A minibinder against a globin domain-containing protein from Alteromonadales

Target sequence: MNTYQPQLIKSLHIVKPNFHAFTARFHAKLEESNITMQYPSAAYFNEKSYILYCVLERIVRHLNNPSSVAPFLAFHLQYLKKRNVTPREISLLCDAFYHTLSEHLGRFFTAQTQVAWQKALRYFESFANTTLFNKTNVISLEQKISQLRANKV

Starting binder sequence: MSFLIQAGFGLFAFFGLILQLAAKPSDFDDWDDEQLKNLKGFIRYMKKYVAPDNPEIREFLREQKEKFEKPFSKDPELKKEFDELIKN

Structure prediction before any mutation:
Amino acid sequence: MNTYQPQLIKSLHIVKPNFHAFTARFHAKLEESNITMQYPSAAYFNEKSYILYCVLERIVRHLNNPSSVAPFLAFHLQYLKKRNVTPREISLLCDAFYHTLSEHLGRFFTAQTQVAWQKALRYFESFANTTLFNKTNVISLEQKISQLRANKV
Amino acid sequence: MSFLIQAGFGLFAFFGLILQLAAKPSDFDDWDDEQLKNLKGFIRYMKKYVAPDNPEIREFLREQKEKFEKPFSKDPELKKEFDELIKN
């Protein structure tokens, strides 16, 4: 409950002054990942980096009225669902974000900070898998489907 | 609500907003009543918790207005709330 909050907040303070660099690194990792969903151009992503920081920071800082977050999340959940975002794409987003943090924070990416972001990302991924796909082990299912398709010759 | 849950929700909003930045007006053309209700929730959250004291957020939302042209035609009250949000 109160665990890891200082590490998450400190991470945001460290990335804030150069969030343009953070978003540029994140965008580059999306390009490397072969993610198939559409995402903004590098130029537009960089232009809107402050907006992205503001939204991330406000929600992470635990606004005093958390019961109002549900409609905001429902909009984004529905949009992800309409875009047919896959379990693999959710995992790729998480990996890109985590590795961007690692590169950007450098020596400040301490073991406790790593654990804090791993837990936050794991919560996000578990929540997304449950609400978008109604599954508990998405990677195993994808592997089984791929094996079955590979054997159909 | 634990801080890890809040951080997970922040990541959800961050990724969702990134995909929304790539959205076209046509992505919102055939939204049903439930989807329009969710858009209203997004706008009200931005109005109450994100846009205050942040003129850059209002400018951003003003740029996004054309994406929601069809939803706004179906819900004039929602359009009015949005227009008030982006005014000073």
């Amino acid at each position: 409950m109160n665990t890891y909050q200082p590490q998450l907040i400190k991470s945001l303070h460290i990335v804030k002054p150069n969030f343009h660099a953070f978003t540029a690194r994140f965008h580059a990792k999306l390009e490397e990942s072969n993610i198939t969903m559409q995402y903004p151009s590098a130029a537009y992503f960089n232009e809107k980096s402050y907006i992205l920081y503001c939204v991330l920071e406000r929600i992470v800082r635990h606004l005093n009225n958390p019961s109002s977050v549900a409609p905001f999340l429902a909009f984004h959940l529905q949009y992800l669902k309409k875009r047919n975002v896959t379990p693999r794409e959710i995992s790729l987003l998480c990996d890109a974000f985590y590795h961007t943090l690692s590169e950007h924070l450098g020596r400040f990416f301490t073991a406790q900070t790593q654990v804090a972001w791993q837990k936050a990302l794991r919560y996000f991924e578990s929540f997304a898998n449950t609400t978008l796909f109604n599954k508990t082990n998405v990677i195993s299912l994808e592997q089984k489907i791929s094996q079955l398709r590979a054997n159909k010759v | 609500m634990s801080f890890l849950i809040q951080a997970g929700f922040g990541l959800f909003a961050f990724f969702g907003l990134i995909l929304q930045l790539a959205a076209k007006p046509s992505d919102f053309d055939d939204w049903d009543d439930e989807q329009l209700k969710n858009l209203k929730g997004f706008i009200r959250y931005m109005k109450k918790y994100v846009a205050p004291d942040n003129p850059e957020i209002r400018e951003f939302l003003r740029e996004q207005k054309e994406k929601f042209e069809k939803p706004f035609s179906k819900d004039p009250e929602l359009k009015k709330e949005f227009d008030e949000l982006i005014k000073n």

All structures and binding effects described here were predicted by computation, and none was measured.

The first mutant changed the binder's phenylalanine 15 to leucine, glycine 16 to glutamate and tyrosine 45 to phenylalanine. All told, it was predicted to bind more weakly. Leu15 kept target Phe26, Leu93, Phe97 and Phe124 but lost Cys94, Glu16 lay against target His76, and Phe45 kept the tyrosine's partners. A less well filled pocket or a charge in the largely nonpolar first helix may have been responsible.

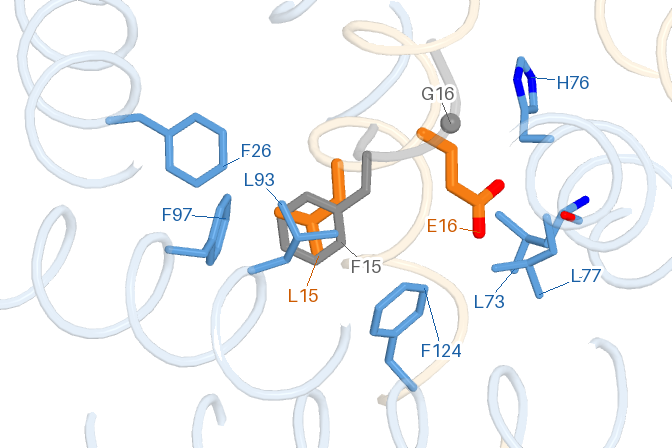
Phenylalanine 15 to leucine and glycine 16 to glutamate near target Phe26, His76 and Phe97, with old side chains gray, new ones orange and target residues blue. In every panel, a dashed line is a polar contact in that particular model; the description keeps to bonds found in a majority of the models.

With leucine 11 changed to tyrosine, predicted affinity fell. Leucine had sat among target Phe97, Trp117, Ala120, Leu121 and Phe124. Tyrosine gave up Trp117 and Ala120, reached Phe26 and Cys94, and hydrogen-bonded to the Leu93 backbone. That bond apparently did not make up for fitting a large ring into a site suited to leucine.

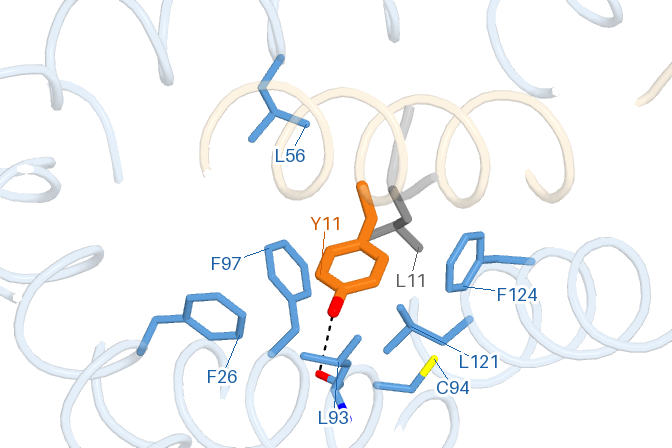
Leucine 11 to tyrosine among target Leu93, Phe97 and Phe124.

The leucine 39 to aspartate mutant probably bound far worse, according to the prediction. Leucine, in the second helix, had rested on target Phe75, whereas the mutant could not be placed reliably on the target. A carboxylate is a poor partner for an aromatic face and may also have unsettled the helix.

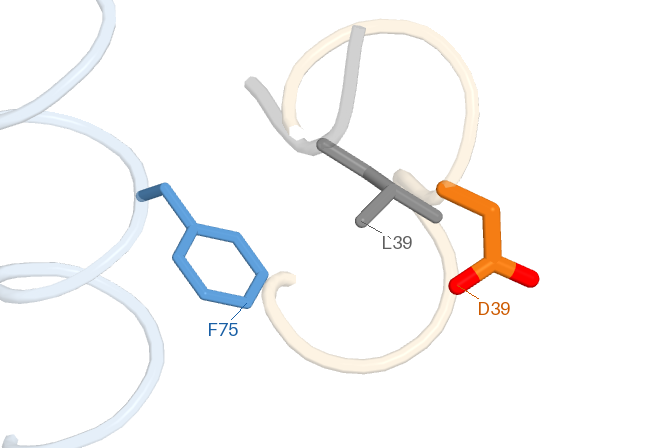
Leucine 39 to aspartate beside target Phe75, with the mutant laid onto the earlier pose.

Leucine 21 to glutamate brought a decline in computed affinity. Leucine had touched target Pro40, Tyr44, Lys48 and Leu52, but glutamate kept only Pro40 and Tyr44. It formed no salt bridge with Lys48, suggesting that the lysine served here as a hydrocarbon surface.

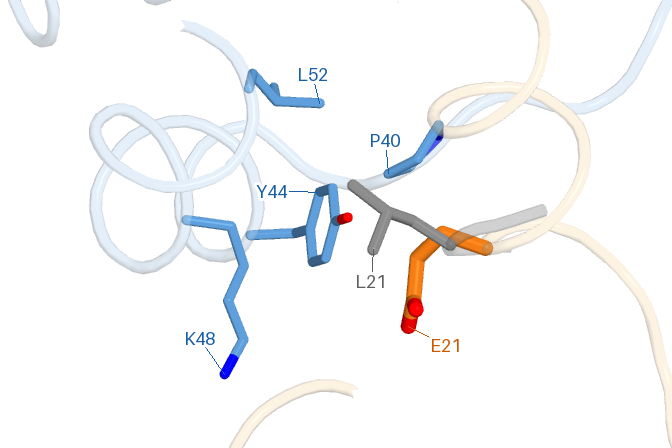
Leucine 21 to glutamate with target Pro40, Tyr44, Lys48 and Leu52.

Glutamine 6 was changed to glycine, leucine 11 to phenylalanine and tyrosine 45 to leucine, and the modelled outcome was weaker binding. Gly6 lost target His62, while Leu45 traded target Ser68 for Leu63. Phe11, like tyrosine before it, left target Trp117 and Ala120, again hinting that a ring fitted poorly, although no mutation could be blamed alone.

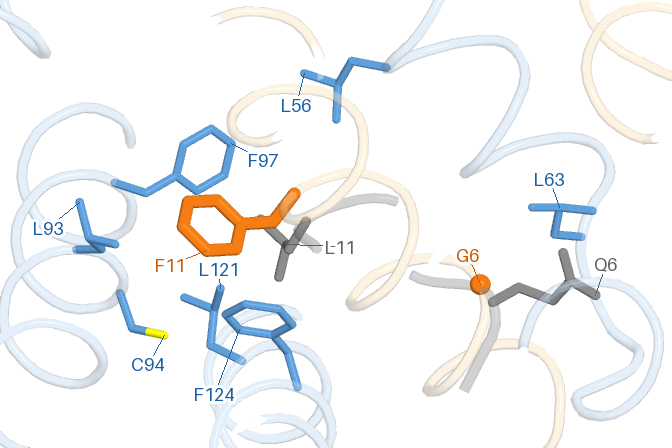
Leucine 11 to phenylalanine and glutamine 6 to glycine, with target Leu63, Phe97 and Phe124.

Given serine 2 to histidine, phenylalanine 28 to histidine and glutamine 35 to valine, predicted binding dropped. Position 2 made no lasting contact either way, and Val35 still met target Gln78. The clearest loss was in the loop, where Phe28 had covered target Phe75 and Tyr79 and the more polar histidine held neither.

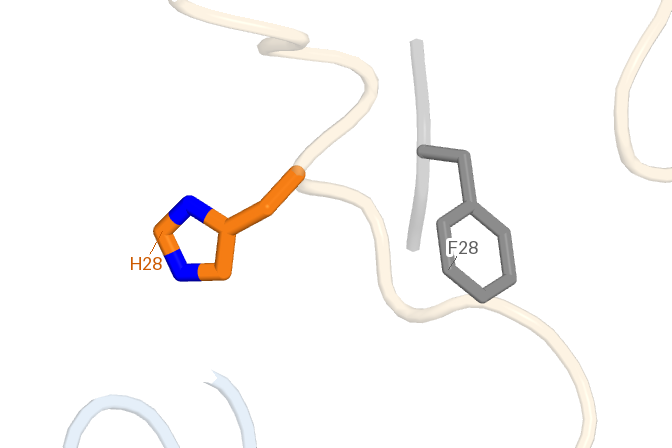
Phenylalanine 28 to histidine, with the old binder laid onto the new pose and no target residue close enough to draw.

Taken together, glycine 41 to methionine and phenylalanine 60 to tryptophan were predicted to weaken binding. Met41 only grazed the target, as glycine had, and Trp60 in the third helix met the same target Lys48 and Ile51 as phenylalanine. These contacts offered no clear explanation.

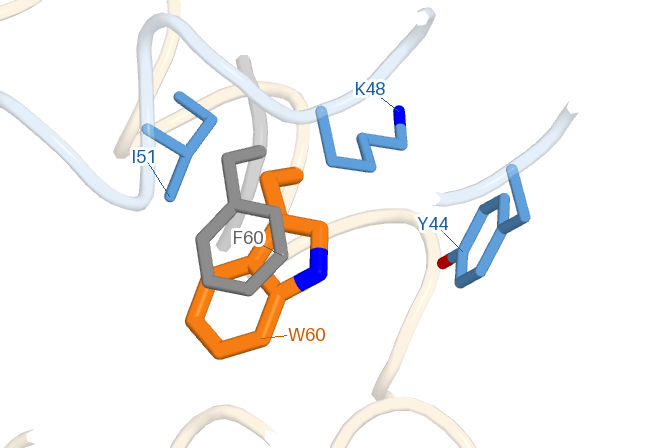
Phenylalanine 60 to tryptophan near target Tyr44, Lys48 and Ile51.

With leucine 4 changed to isoleucine and leucine 21 to valine, computed affinity fell. Ile4 kept target Tyr4 and Lys119 and added Tyr123. Val21, like the earlier glutamate, lost target Lys48 and Leu52, so its short reach was the likelier cause.

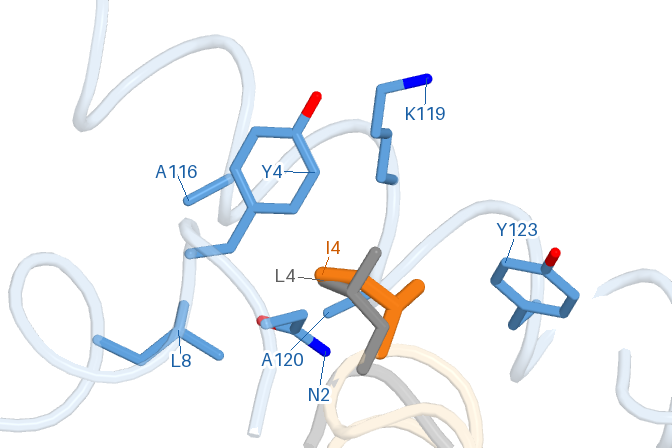
Leucine 4 to isoleucine near target Tyr4, Lys119 and Tyr123.

The glutamine 6 to lysine mutant was expected to bind about as well as the starting design. Lysine exchanged target His62 for Leu63 and Asn64, suggesting that this site could accept another long polar side chain. The starting sequence remained the best design so far.

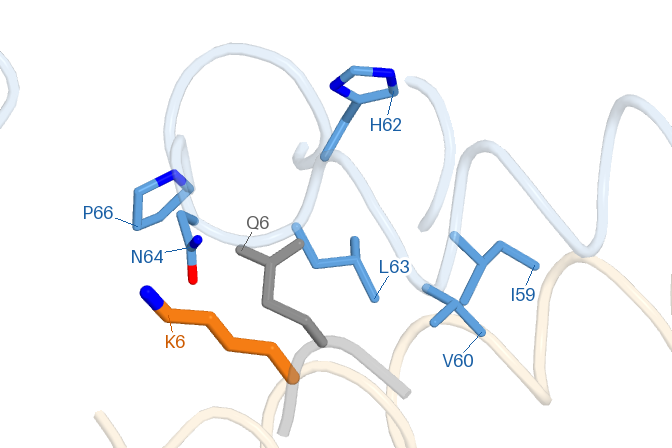
Glutamine 6 to lysine near target His62, Leu63 and Asn64.

Valine 50 to leucine gave a large improvement in predicted affinity. At the end of the second helix, valine had only brushed target Val55 and Arg58. Leucine settled against both and reached Cys54, so its extra length plausibly closed a gap. Binder Gln6 also gained a hydrogen bond to the target Val60 backbone. This mutant became the best design so far.

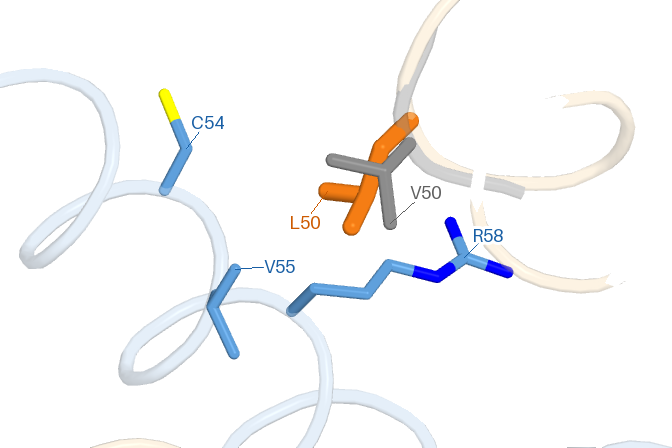
Valine 50 to leucine with target Cys54, Val55 and Arg58.

Phenylalanine 12 was next changed to isoleucine, glutamine 20 to methionine and aspartate 27 to glutamate, and the modelled outcome was stronger binding. Ile12 stayed among target Leu73, Leu77 and Phe124, exchanging Leu80 for Phe127. Met20 gave up a hydrogen bond to target His76 but lay against Tyr79 as well as Phe75. Glu27, longer than aspartate, kept the hydrogen bond to target Tyr79 and added a salt bridge to Arg83. Their separate contributions were unknown, and all three were carried forward.

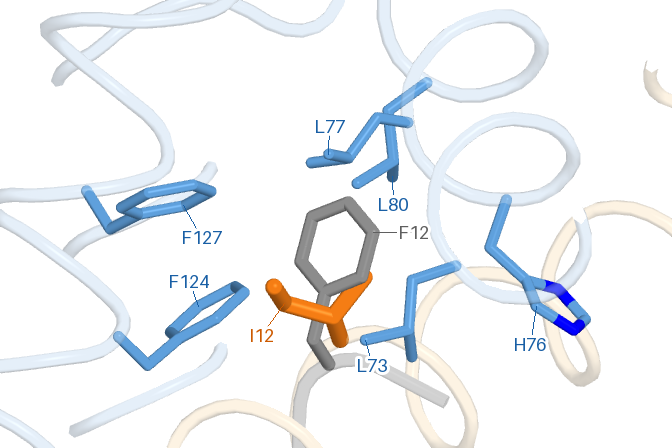
Phenylalanine 12 to isoleucine among target Leu73, Leu77, Phe124 and Phe127.

Given glutamine 6 to isoleucine and leucine 50 back to valine, predicted binding dropped sharply from the best design so far. Isoleucine could not reproduce glutamine's hydrogen bonds to the backbone of target Ile59 and Val60, and Val50 lost target Cys54. Undoing the earlier gain at position 50 may have accounted for much of the fall.

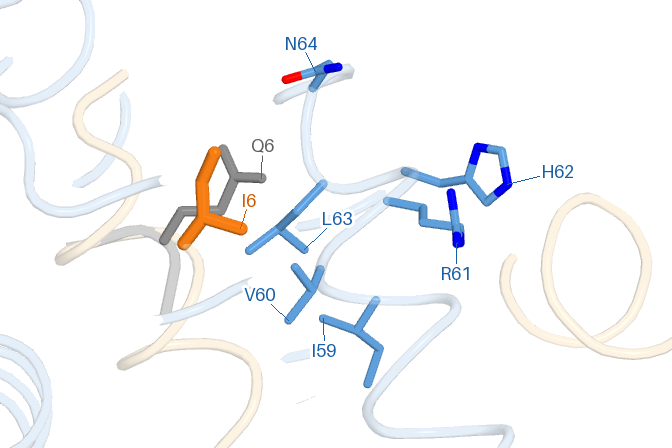
Glutamine 6 to isoleucine near target Ile59, Val60 and Leu63.

Overall, the mutant with alanine 22 to tyrosine and glutamate 63 to methionine was predicted to bind much more weakly. Tyr22 kept target Tyr39 and Pro40 and added Arg83, but its bulk may have displaced its neighbours, since binder Leu21 lost Pro40. Met63 removed a like-charge approach to target Glu47 but also a salt bridge with Lys48. Either mutation could have been costly.

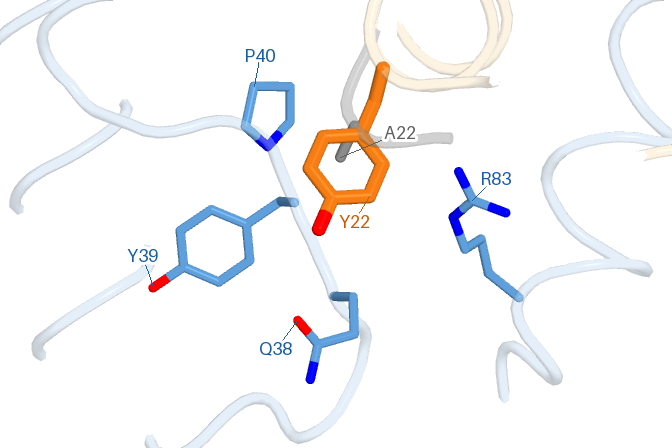
Alanine 22 to tyrosine near target Tyr39, Pro40 and Arg83.

With leucine 21 changed to methionine, computed affinity stayed about where it was. Unlike glutamate and valine, methionine kept target Pro40, Tyr44, Lys48 and Leu52, consistent with a need for both length and nonpolar character. Leucine was retained.

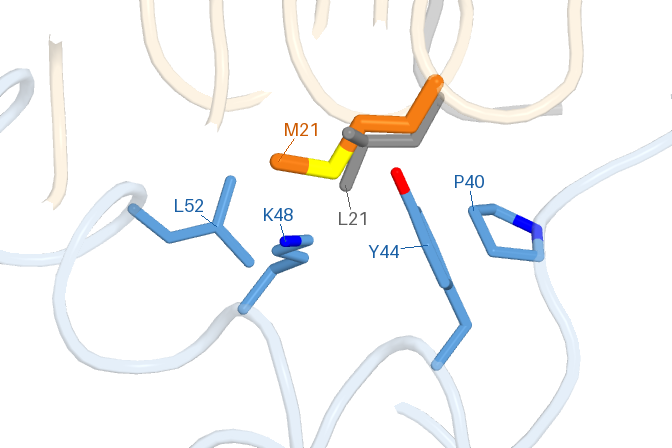
Leucine 21 to methionine with target Pro40, Tyr44, Lys48 and Leu52.

The mutant with phenylalanine 3 to histidine and tryptophan 31 to methionine probably bound better, by prediction. His3 left target Leu8, Ile9 and Val60 for the more polar Thr3 and Lys152, and hydrogen-bonded to Gln5. Met31 only skimmed target Phe75, on which tryptophan had rested. The new hydrogen bond was a possible source of the gain, though neither mutation was tried alone. Both entered the best design so far.

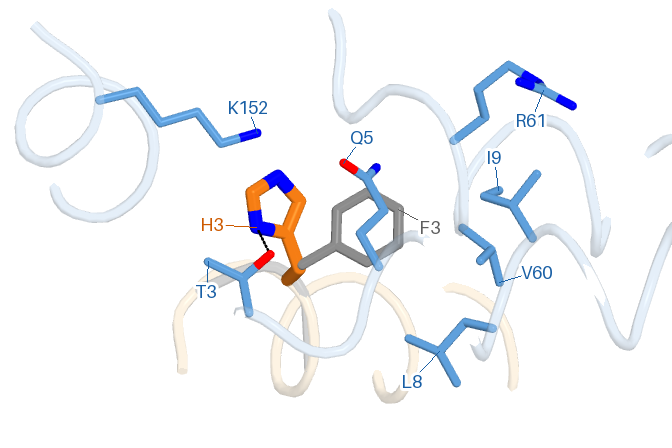
Phenylalanine 3 to histidine near target Thr3, Gln5 and Lys152.

Glutamate 27 to lysine brought a large decline in predicted affinity. Glutamate had hydrogen-bonded to target Tyr79, made a backbone hydrogen bond with Lys82 and paired with Arg83. Lysine held no lasting contact, presumably because this basic patch repelled it. The mutation was not kept.

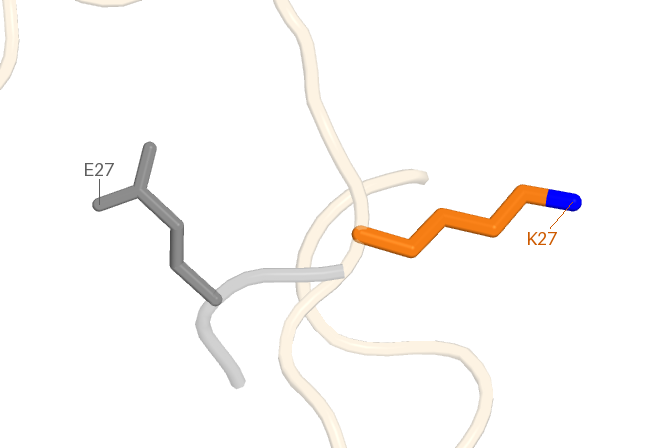
Glutamate 27 to lysine, with the old binder laid onto the new pose and no target residue close enough to draw.

The best design overall carried His3, Ile12, Met20, Glu27, Met31 and Leu50. It was predicted to bind far better than the starting design, with a confidently modelled interface.

Final binder sequence: MSHLIQAGFGLIAFFGLILMLAAKPSEFDDMDDEQLKNLKGFIRYMKKYLAPDNPEIREFLREQKEKFEKPFSKDPELKKEFDELIKN

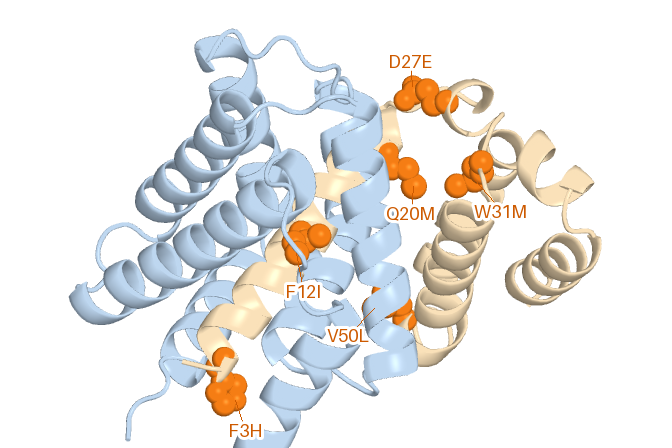
The whole final complex, with the target pale blue, the binder pale orange and side chains that differ from the start as orange spheres.

The predictions favored a largely nonpolar first helix, with binder Leu11, Ile12 and Phe15 around target Phe124, and leucine or methionine at binder position 21 reaching target Lys48 and Leu52. They favored keeping binder Phe28 and Leu39 on target Phe75, while leucine at binder position 50, against target Cys54, Val55 and Arg58, gave the clearest single gain. Among polar residues they favored an acid at binder position 27, facing target Tyr79 and Arg83, and a long polar side chain at position 6. Less certainly, they supported binder His3 near target Gln5 and binder Glu63 near target Lys48.

In the binder, the predictions argued against acids at positions 21 and 39, a positive charge at 27, aromatic rings at 11 and valine at 50. Valine at 21 and tyrosine at 22 were also suspect, although each was tried only alongside another mutation.